Side-chain replacements in an antibody Fv designed against a DUF2384 domain-containing protein

The starting design is an antibody Fv of 223 residues that sits against helices and loops of a DUF2384 domain-containing protein from Alphaproteobacteria. All structures and binding effects described here come from computation, and none has been measured.

Target sequence: MQRAVVSLGTRWELTDDEMAVLLGGVSVRTYARWKVGQLGRAGIDTAARMSNLMGIHKALRLLFKDAARGYGWIKRENTTFGGKTALDVMLGGQLTDLMRVRSYLDTVRGAW

Starting design: VH: QVQLQESGPGLVKPSETLSLTCTVSGFSVSTGASHWVRQAPGKGLEWLGVIISGGFIEYNTPFTSRLTISVDTSKNQFSLKLSSVTAADTAVYYCARHKKGEDWHWGQGTLVTVSS VL: EIVLTQSPDFQSVTPKEKVTITCRASQSVSSSLHWYQQKPDQSPKLLIKHASTLVSGIPSRFSGSGSGTDFTLTINSLEAEDAATYYCQQSLYITVTFGQGTKLEIK

Predicted complex (target, then binder):
């Protein structure tokens, strides 16, 4: 999971600081170590955050044939988020912020 | 019974914005998927874009810079704006809606002519 | 983008003959492929959904088959009212695409 999350951060073109916010109890230095293959154990909260990030990615891959449209989607303004992007919501720093975006995409998939 | 009706000006001048509204009855525009599709005279069907659950929007690639799809939940309507139109945008414009796993419901279509 | 290519583009057909129209997808669309009929000045009318499911109220002379990339619409005994343009549509992904259309005329 950690390798997949690192790859996703690269595909989403996020900074190490942004990824550290998304992952919670992971410092920028720890994330930099993950990027070079120095993986470690993740706490329960970080593991839940990784699961939600992978769930968001999976939902987008099911909606879009072109992966680049899915990678770009998190940076598009959305009226459901009050004109913010999904990334803006996720960078709120709480696990529930990630869950909100994931739940929204599950709703979109269920409407499709 | 789901019913869809396109409305808007039938004539639009070049370089201006084409604006259409689809009025929906029977279902809330905040649910399901709402599409715009057009058909130039003598040509095939061209998908323009979709709004899903009232907020998730995707456009066909050629239109991403010119097309805006929006919803007005108070009027149970969804709308299309296509900016900087040319004669090539002359077409019959259809709105369509569906829920997951269900048939698409189509409006009757409205002809929009782009001419000076 | 998933491109749908229909064949033929146009066909002039004698009544009572069997007609076959094909739709080839540039990538697999599984069974998320649908067939529409459109007559002049009308909106598209769904005939076959999910590759092979006949829509309620559509005559049994219409049938569909295929999965993945290769799909076929068959009209087993053509009737005069079947003169129309036929489109395939894929909806596997939210970036929906249509085939270019097949126009059938009656001799």
């Amino acid at each position: 999971m950690q390798r997949a999350v690192v790859s996703l951060g690269t595909r989403w073109e996020l900074t190490d600081d942004e990824m550290a916010v998304l992952l919670g109890g992971v410092s920028v230095r720890t994330y930099a170590r993950w990027k070079v293959g120095q993986l470690g154990r993740a706490g329960i909260d970080t593991a839940a955050r990784m699961s939600n990030l992978m769930g968001i990615h999976k939902a987008l891959r099911l909606l879009f044939k072109d992966a680049a449209r899915g990678y770009g989607w998190i940076k598009r303004e959305n009226t459901t988020f009050g004109g913010k992007t999904a990334l803006d919501v996720m960078l709120g720093g709480q696990l529930t912020d990630l869950m909100r975006v994931r739940s929204y995409l599950d709703t979109v998939r269920g409407a499709w | 019974q789901v019913q869809l009706q396109e409305s808007g000006p039938g004539l639009v001048k070049p370089s201006e914005t084409l604006s259409l509204t689809c009025t929906v009855s029977g279902f809330s525009v905040s649910t399901g998927a709402s599409h715009w599709v057009r058909q130039a005279p003598g040509k095939g069907l061209e998908w323009l874009g979709v709004i899903i659950s009232g907020g998730f929007i995707e456009y066909n690639t050629p239109f991403t810079s010119r097309l805006t799809i929006s919803v007005d939940t108070s009027k149970n309507q969804f709308s299309l704006k296509l900016s900087s139109v040319t004669a090539a945008d002359t077409a019959v414009y259809y709105c369509a809606r569906h829920k997951k796993g269900e048939d698409w419901h189509w409006g009757q279509g409205t002809l929009v002519t782009v001419s000076s | 983008e998933i491109v749908l290519t229909q064949s033929p583009d146009f066909q002039s057909v004698t009544p009572k003959e069997k007609v076959t129209i094909t739709c080839r997808a540039s990538q697999s669309v599984s069974s998320s492929l649908h067939w529409y009929q459109q007559k002049p000045d009308q909106s598209p009318k769904l005939l076959i959904k999910h590759a092979s499911t006949l829509v309620s109220g559509i005559p049994s002379r219409f049938s569909g088959s295929g999965s993945g990339t290769d799909f076929t619409l068959t009209i087993n005994s053509l009737e005069a009212e079947d003169a129309a343009t036929y489109y395939c549509q894929q909806s596997l992904y939210i970036t929906v695409t249509f085939g270019q259309g097949t126009k059938l005329e009656i001799k």

Binder residues are marked HC (heavy chain) or LC (light chain), and unmarked residues belong to the target. Numbering is sequential along each chain and follows no antibody scheme.

Target Trp112 is surrounded by HC Ala33, HC His35, HC Ile52, HC His98, HC Lys100, LC Ile94 and LC Val96. CDR-H2 places HC Phe56 on a hydrophobic patch and HC Glu58 beside target Arg69 and Arg76, while CDR-L3 runs along target Leu62 to Lys65. Each mutant is made from, and compared with, the best design so far, called the reference.

The first mutant carries LC T95S, in CDR-L3, where the threonine only grazes target Arg69. Predicted binding holds steady against the reference. The serine makes no lasting contact, so the missing methyl group probably contributes little, and the starting design remains the reference.

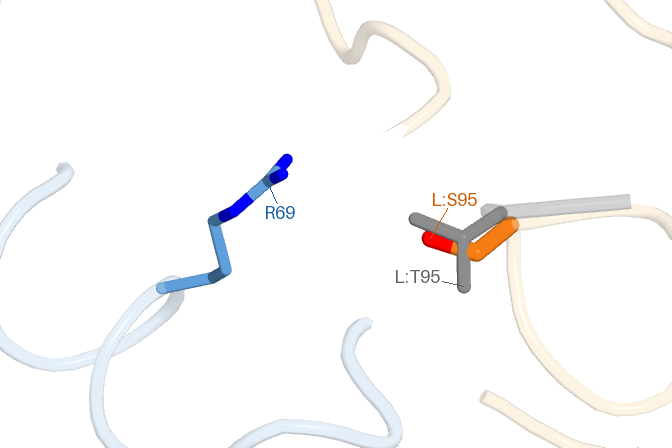
LC T95S near target Arg69, with the old side chain in gray, the new one in orange and the target in blue. These views use one predicted model apiece and draw its polar contacts as dashes; some don't hold up in repeat predictions, and the text doesn't count them.

HC F56L alters the CDR-H2 phenylalanine that lies against target Leu63, Phe64, Trp73, Tyr104, Leu105 and Val108 and makes a backbone hydrogen bond to Tyr104. The replacement does not alter computed affinity and is not kept. Leucine retains that bond and the packing with Trp73, Tyr104 and Val108, although HC Ile57 loses its backbone bond to Arg76. Partial hydrophobic coverage of the patch appears sufficient.

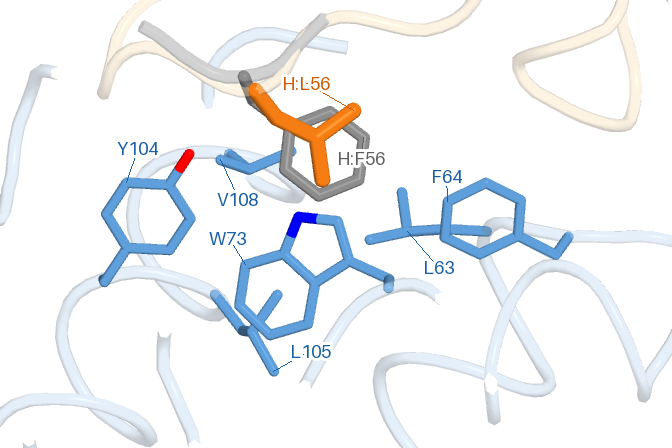
HC F56L with target Leu63, Phe64, Trp73, Tyr104, Leu105 and Val108.

LC Y93F removes the hydroxyl from a CDR-L3 tyrosine resting on target Leu62, Leu63, Phe64 and Lys65. The mutant is expected to bind neither more tightly nor more loosely, so the reference stands. Phenylalanine touches the same residues, which suggests that the ring provides the packing and the hydroxyl is dispensable.

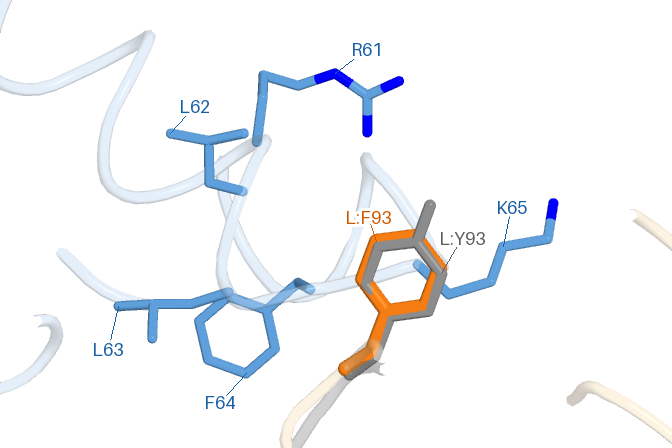
LC Y93F beside target Arg61 to Lys65.

HC G32Y puts a large aromatic side chain on a CDR-H1 glycine that just reaches target Ala111. The model estimates no change in binding, and the glycine stays. Despite its size, tyrosine also only brushes Ala111, so the added bulk seems to find little to pack against.

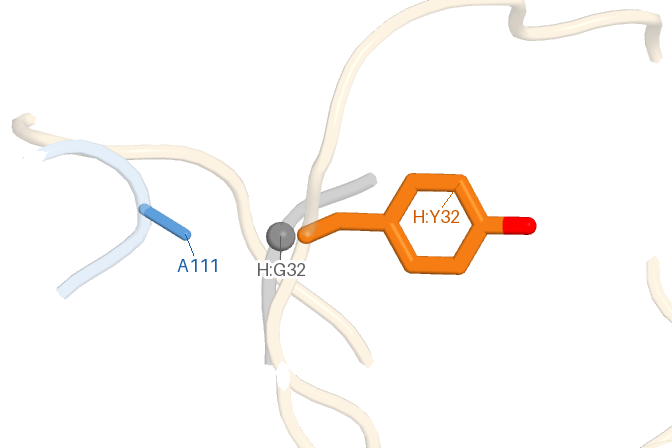
HC G32Y near target Ala111.

HC F56H substitutes a smaller, polar ring for the phenylalanine on the hydrophobic patch around target Trp73 and Tyr104. Predicted binding deteriorates relative to the reference. Histidine packs only against Phe64 and lacks the backbone bond to Tyr104. The backbone bonds from HC Ile57 to Arg76 and from HC Lys100 to Ala111 also disappear, as does the packing of HC Glu58 against Arg69. Since leucine is tolerated, hydrophobicity probably matters more here than aromaticity.

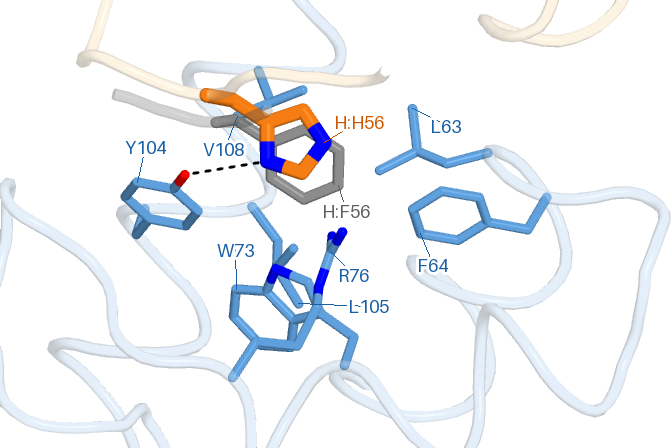
HC F56H with target residues including Phe64, Trp73 and Tyr104.

HC I52R brings a positive charge to a CDR-H2 position where isoleucine contacts target Val108 and Trp112. This replacement sharply decreases predicted affinity. The complex cannot be modelled with confidence, so no new contacts can be assigned. One plausible cause is the cost of burying a long, charged side chain among nonpolar groups.

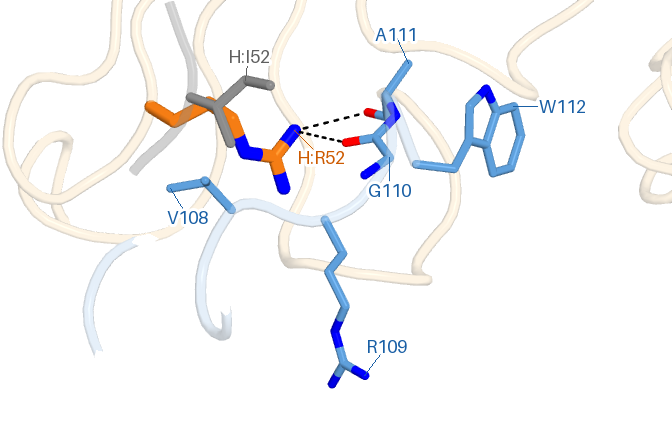
HC I52R with target Val108 to Trp112.

HC I52F exchanges the same isoleucine, against target Val108 and Trp112, for an aromatic residue. The modelled complex is neither tighter nor looser, and the reference is unchanged. Phenylalanine keeps both contacts and adds Ala111, but HC Ala33 loses touch with Trp112. The site seems to accept a larger nonpolar group, with the gain perhaps offset by the loss.

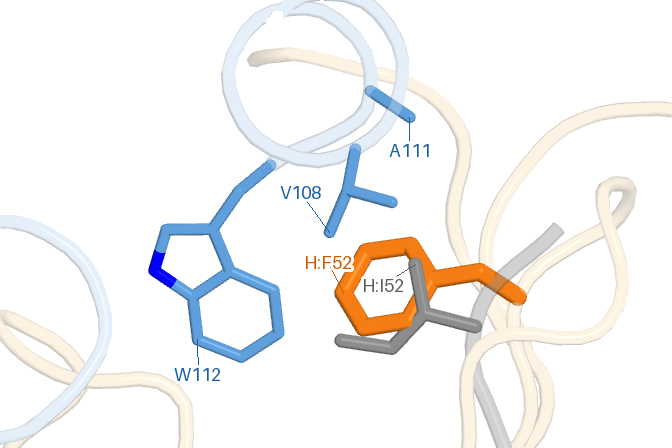
HC I52F with target Val108, Ala111 and Trp112.

LC I94V shortens a CDR-L3 isoleucine that touches target Leu63, Phe64 and Trp112 and shares a main-chain hydrogen bond with Leu63. Estimated binding does not change, and isoleucine is retained. Valine preserves all these interactions, probably because it too is nonpolar and beta-branched.

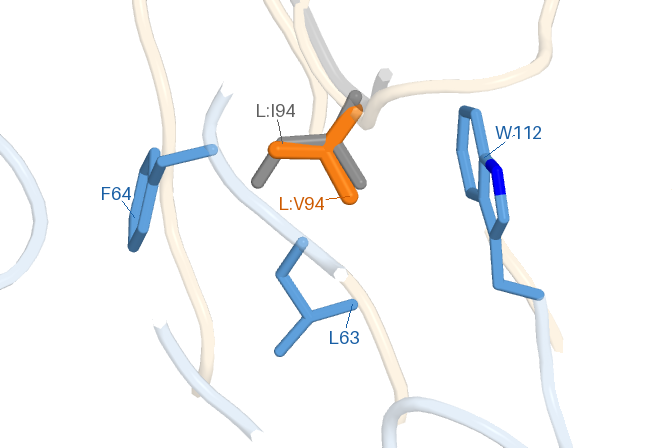
LC I94V with target Leu63, Phe64 and Trp112.

HC K100L replaces a CDR-H3 lysine that lies along target Gly110 and Trp112 and bonds backbone to backbone with Ala111. Computed binding weakens against the reference. Leucine only skims Gly110 and Ala111, giving up the hydrogen bond and the packing with Trp112, and LC Tyr93 loses its contact with Leu62. Its bulky, forked end may keep the loop from settling against the target backbone.

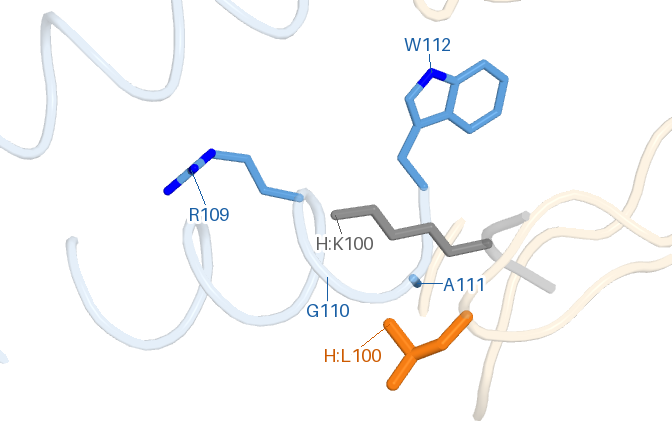
HC K100L with target Arg109 to Trp112.

HC I57E introduces an acid in CDR-H2, where the isoleucine has a backbone hydrogen bond to target Arg76. The replacement leaves predicted affinity as it is and is not adopted. Glutamate makes only glancing contact with Arg76 and Thr79, with neither the original bond nor a salt bridge. Placing an opposite charge near an arginine is apparently not enough.

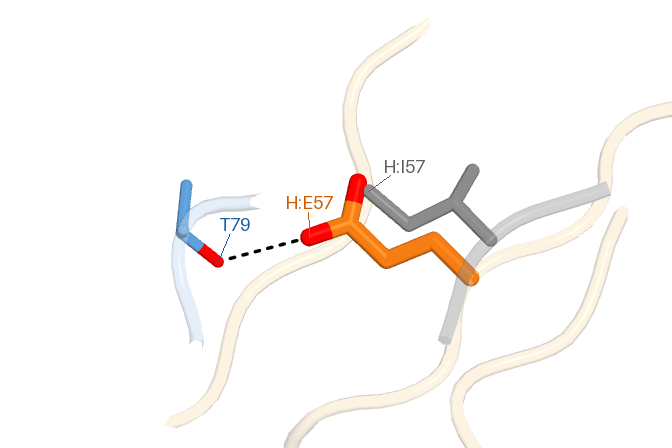
HC I57E near target Thr79.

HC E58W replaces the CDR-H2 glutamate that forms salt bridges with target Arg69 and Arg76 and leans on Phe64 and Arg69. The mutant is expected to be a looser binder than the reference. Tryptophan keeps the packing but cannot form the salt bridges. HC Tyr59 also loses its backbone bond to Arg69, and HC Phe56 its contacts with Leu63 and Leu105. The lost charge pairing is a likely cause, possibly compounded by the ring displacing its neighbours.

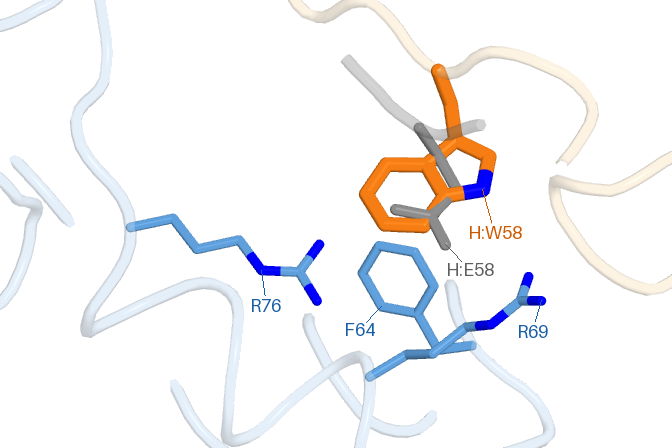
HC E58W with target Phe64, Arg69 and Arg76.

HC H98W enlarges a CDR-H3 histidine that sits against target Trp112. The model finds binding unchanged, so the reference stands. The new ring still meets Trp112, while HC Lys100 ceases to pack against Gly110. There seems to be room for a larger aromatic residue, but it finds no new partner.

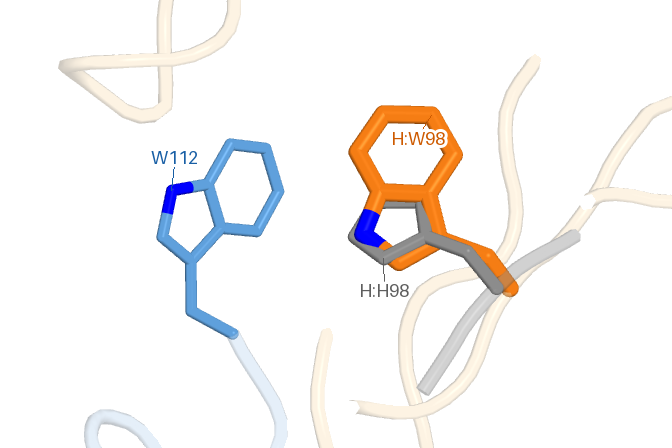
HC H98W with target Trp112.

HC S34L changes a CDR-H1 serine that has no persistent contact with the target. Predicted binding improves, and this mutant becomes the reference. Leucine has no such contact either, so the contacts do not explain the gain. An indirect effect is conceivable, since the flanking HC Ala33 and HC His35 both touch Trp112.

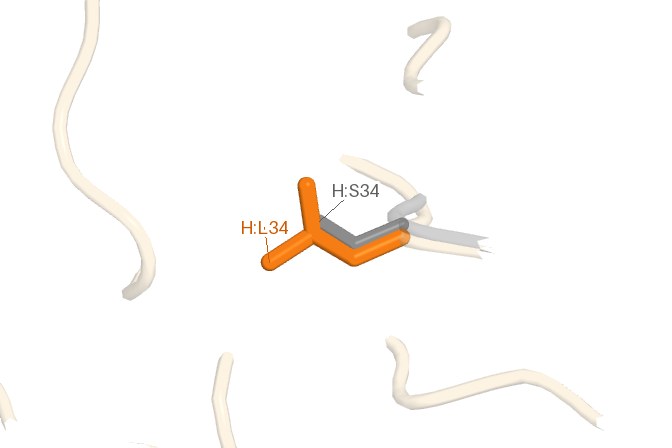
HC S34L, with no target residue close enough to be drawn.

On this background, HC F56S puts a small polar residue in place of the phenylalanine that spans the hydrophobic patch around target Trp73 and Tyr104. The replacement decreases computed affinity. Serine retains only a faint contact with Trp73 and has no backbone bond to Tyr104. As with histidine, the likely cost is leaving the patch largely uncovered.

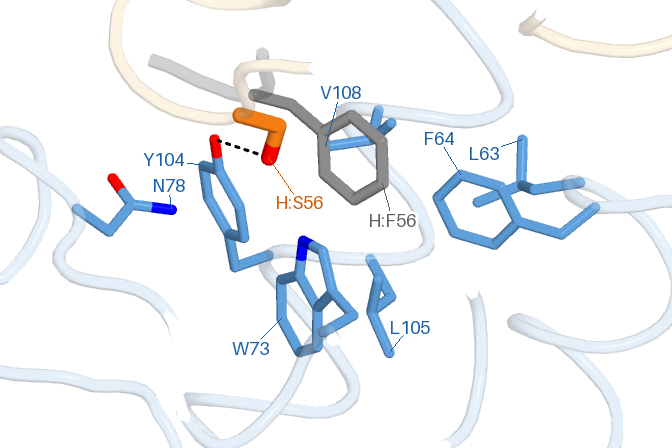
HC F56S with target residues including Trp73, Tyr104 and Val108.

HC F56W puts a larger ring in place of that phenylalanine, with its hydrophobic contacts and backbone bond to target Tyr104. The mutant is predicted to be a far looser binder than the reference. Tryptophan touches the whole patch and also reaches Leu60, but the bond to Tyr104 is lost, along with the packing of HC Glu58 against Arg69 and of LC Ile94 against Leu63. The indole is probably too large to fit without disturbing its surroundings. Touching more residues need not mean a better fit.

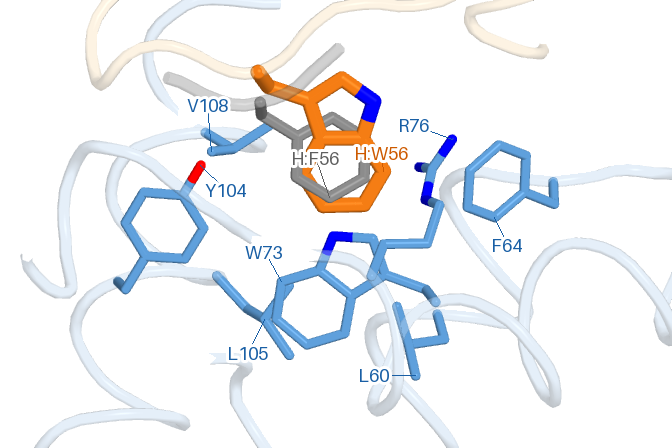
HC F56W with target residues including Leu60, Phe64, Trp73 and Tyr104.

HC K100T places a short polar residue where the CDR-H3 lysine contacts target Gly110 and Trp112 and bonds to the Ala111 backbone. By the model's estimate binding does not change, and lysine stays. Threonine keeps the main-chain bond and the packing with Trp112, and adds hydrogen bonds to the backbone of Gly110, Ala111 and Trp112. Taken with the leucine mutant, this suggests that engaging this segment matters more than carrying a positive charge.

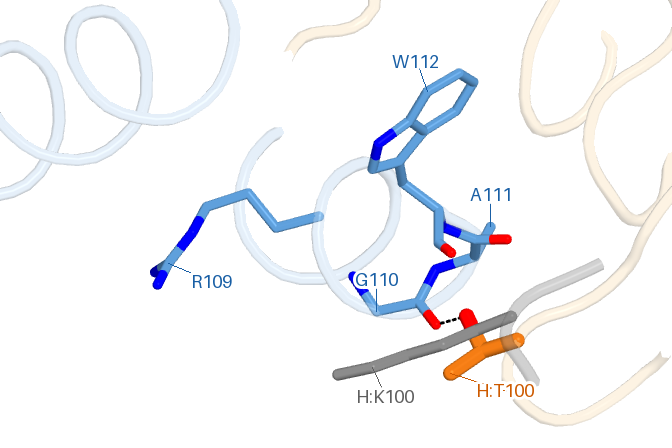
HC K100T with target Arg109 to Trp112.

HC G55S adds a small side chain to a CDR-H2 glycine in marginal contact with target Asn78, Thr79, Thr80 and Tyr104. Modelled binding improves over the reference, and the replacement is carried forward with HC S34L. Serine forms hydrogen bonds with Thr80 and Tyr104. Its hydroxyl likely engages polar groups that are already within reach, while adding little bulk.

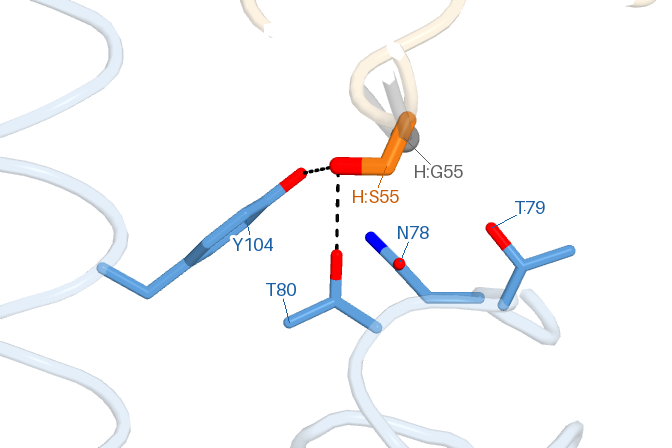
HC G55S with target Asn78, Thr79, Thr80 and Tyr104.

HC S53L replaces a CDR-H2 serine that lightly touches target Thr107, Val108 and Ala111. The replacement increases predicted affinity, and the mutant becomes the reference. Leucine packs against these same residues, which lie on one face of a helix. The longer nonpolar side chain probably buries surface that serine is too short to cover.

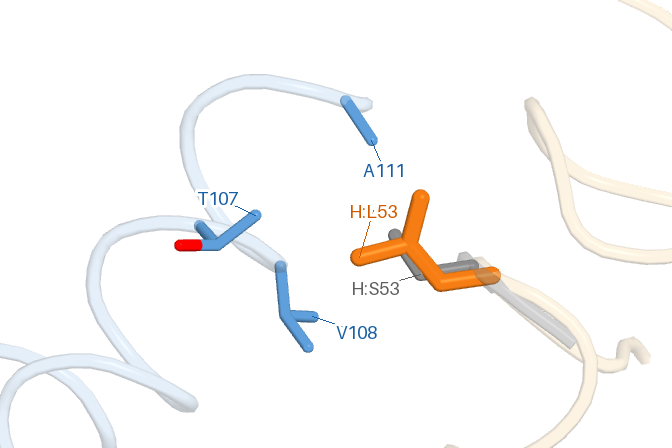
HC S53L with target Thr107, Val108 and Ala111.

The best design overall combines HC S34L, HC S53L and HC G55S with an unchanged light chain. It is predicted to bind far better than the starting design, and its interface is modelled with confidence.

Final design: VH: QVQLQESGPGLVKPSETLSLTCTVSGFSVSTGALHWVRQAPGKGLEWLGVIILGSFIEYNTPFTSRLTISVDTSKNQFSLKLSSVTAADTAVYYCARHKKGEDWHWGQGTLVTVSS VL: EIVLTQSPDFQSVTPKEKVTITCRASQSVSSSLHWYQQKPDQSPKLLIKHASTLVSGIPSRFSGSGSGTDFTLTINSLEAEDAATYYCQQSLYITVTFGQGTKLEIK

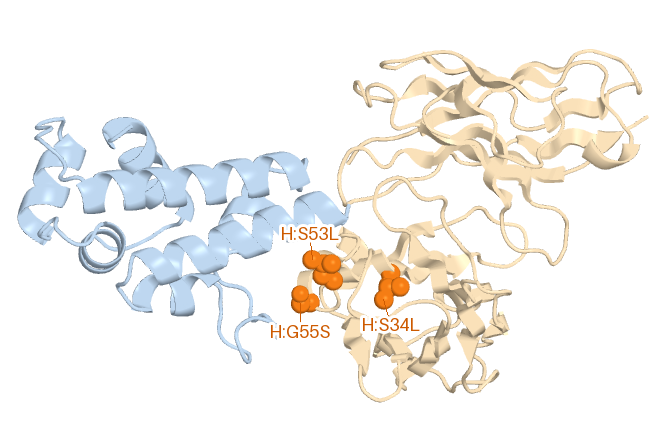
The final complex, with the target in pale blue, the binder in pale orange and the side chains that differ from the start as orange spheres.

Against this target, the predictions favor a CDR-H2 that matches each local surface. They favor a medium-sized hydrophobic residue, phenylalanine or leucine, at HC 56 on the patch around target Trp73 and Tyr104, and isoleucine or phenylalanine at HC 52 against Val108 and Trp112. They also favor leucine at HC 53 on the helix face, serine at HC 55 to bond with Thr80 and Tyr104, and glutamate at HC 58 to pair with Arg69 and Arg76.

Elsewhere, they favor keeping target Trp112 enclosed, with lysine or threonine at HC 100 holding the Ala111 backbone. Leucine is preferred at HC 34, for reasons that remain unclear. An aromatic residue at LC 93 and a branched aliphatic one at LC 94 maintain the packing around target Leu63 and Phe64, although only conservative replacements are examined there. The choices to avoid, on these predictions, are arginine at HC 52 and tryptophan at HC 56 above all, followed by histidine or serine at HC 56, tryptophan at HC 58 and leucine at HC 100.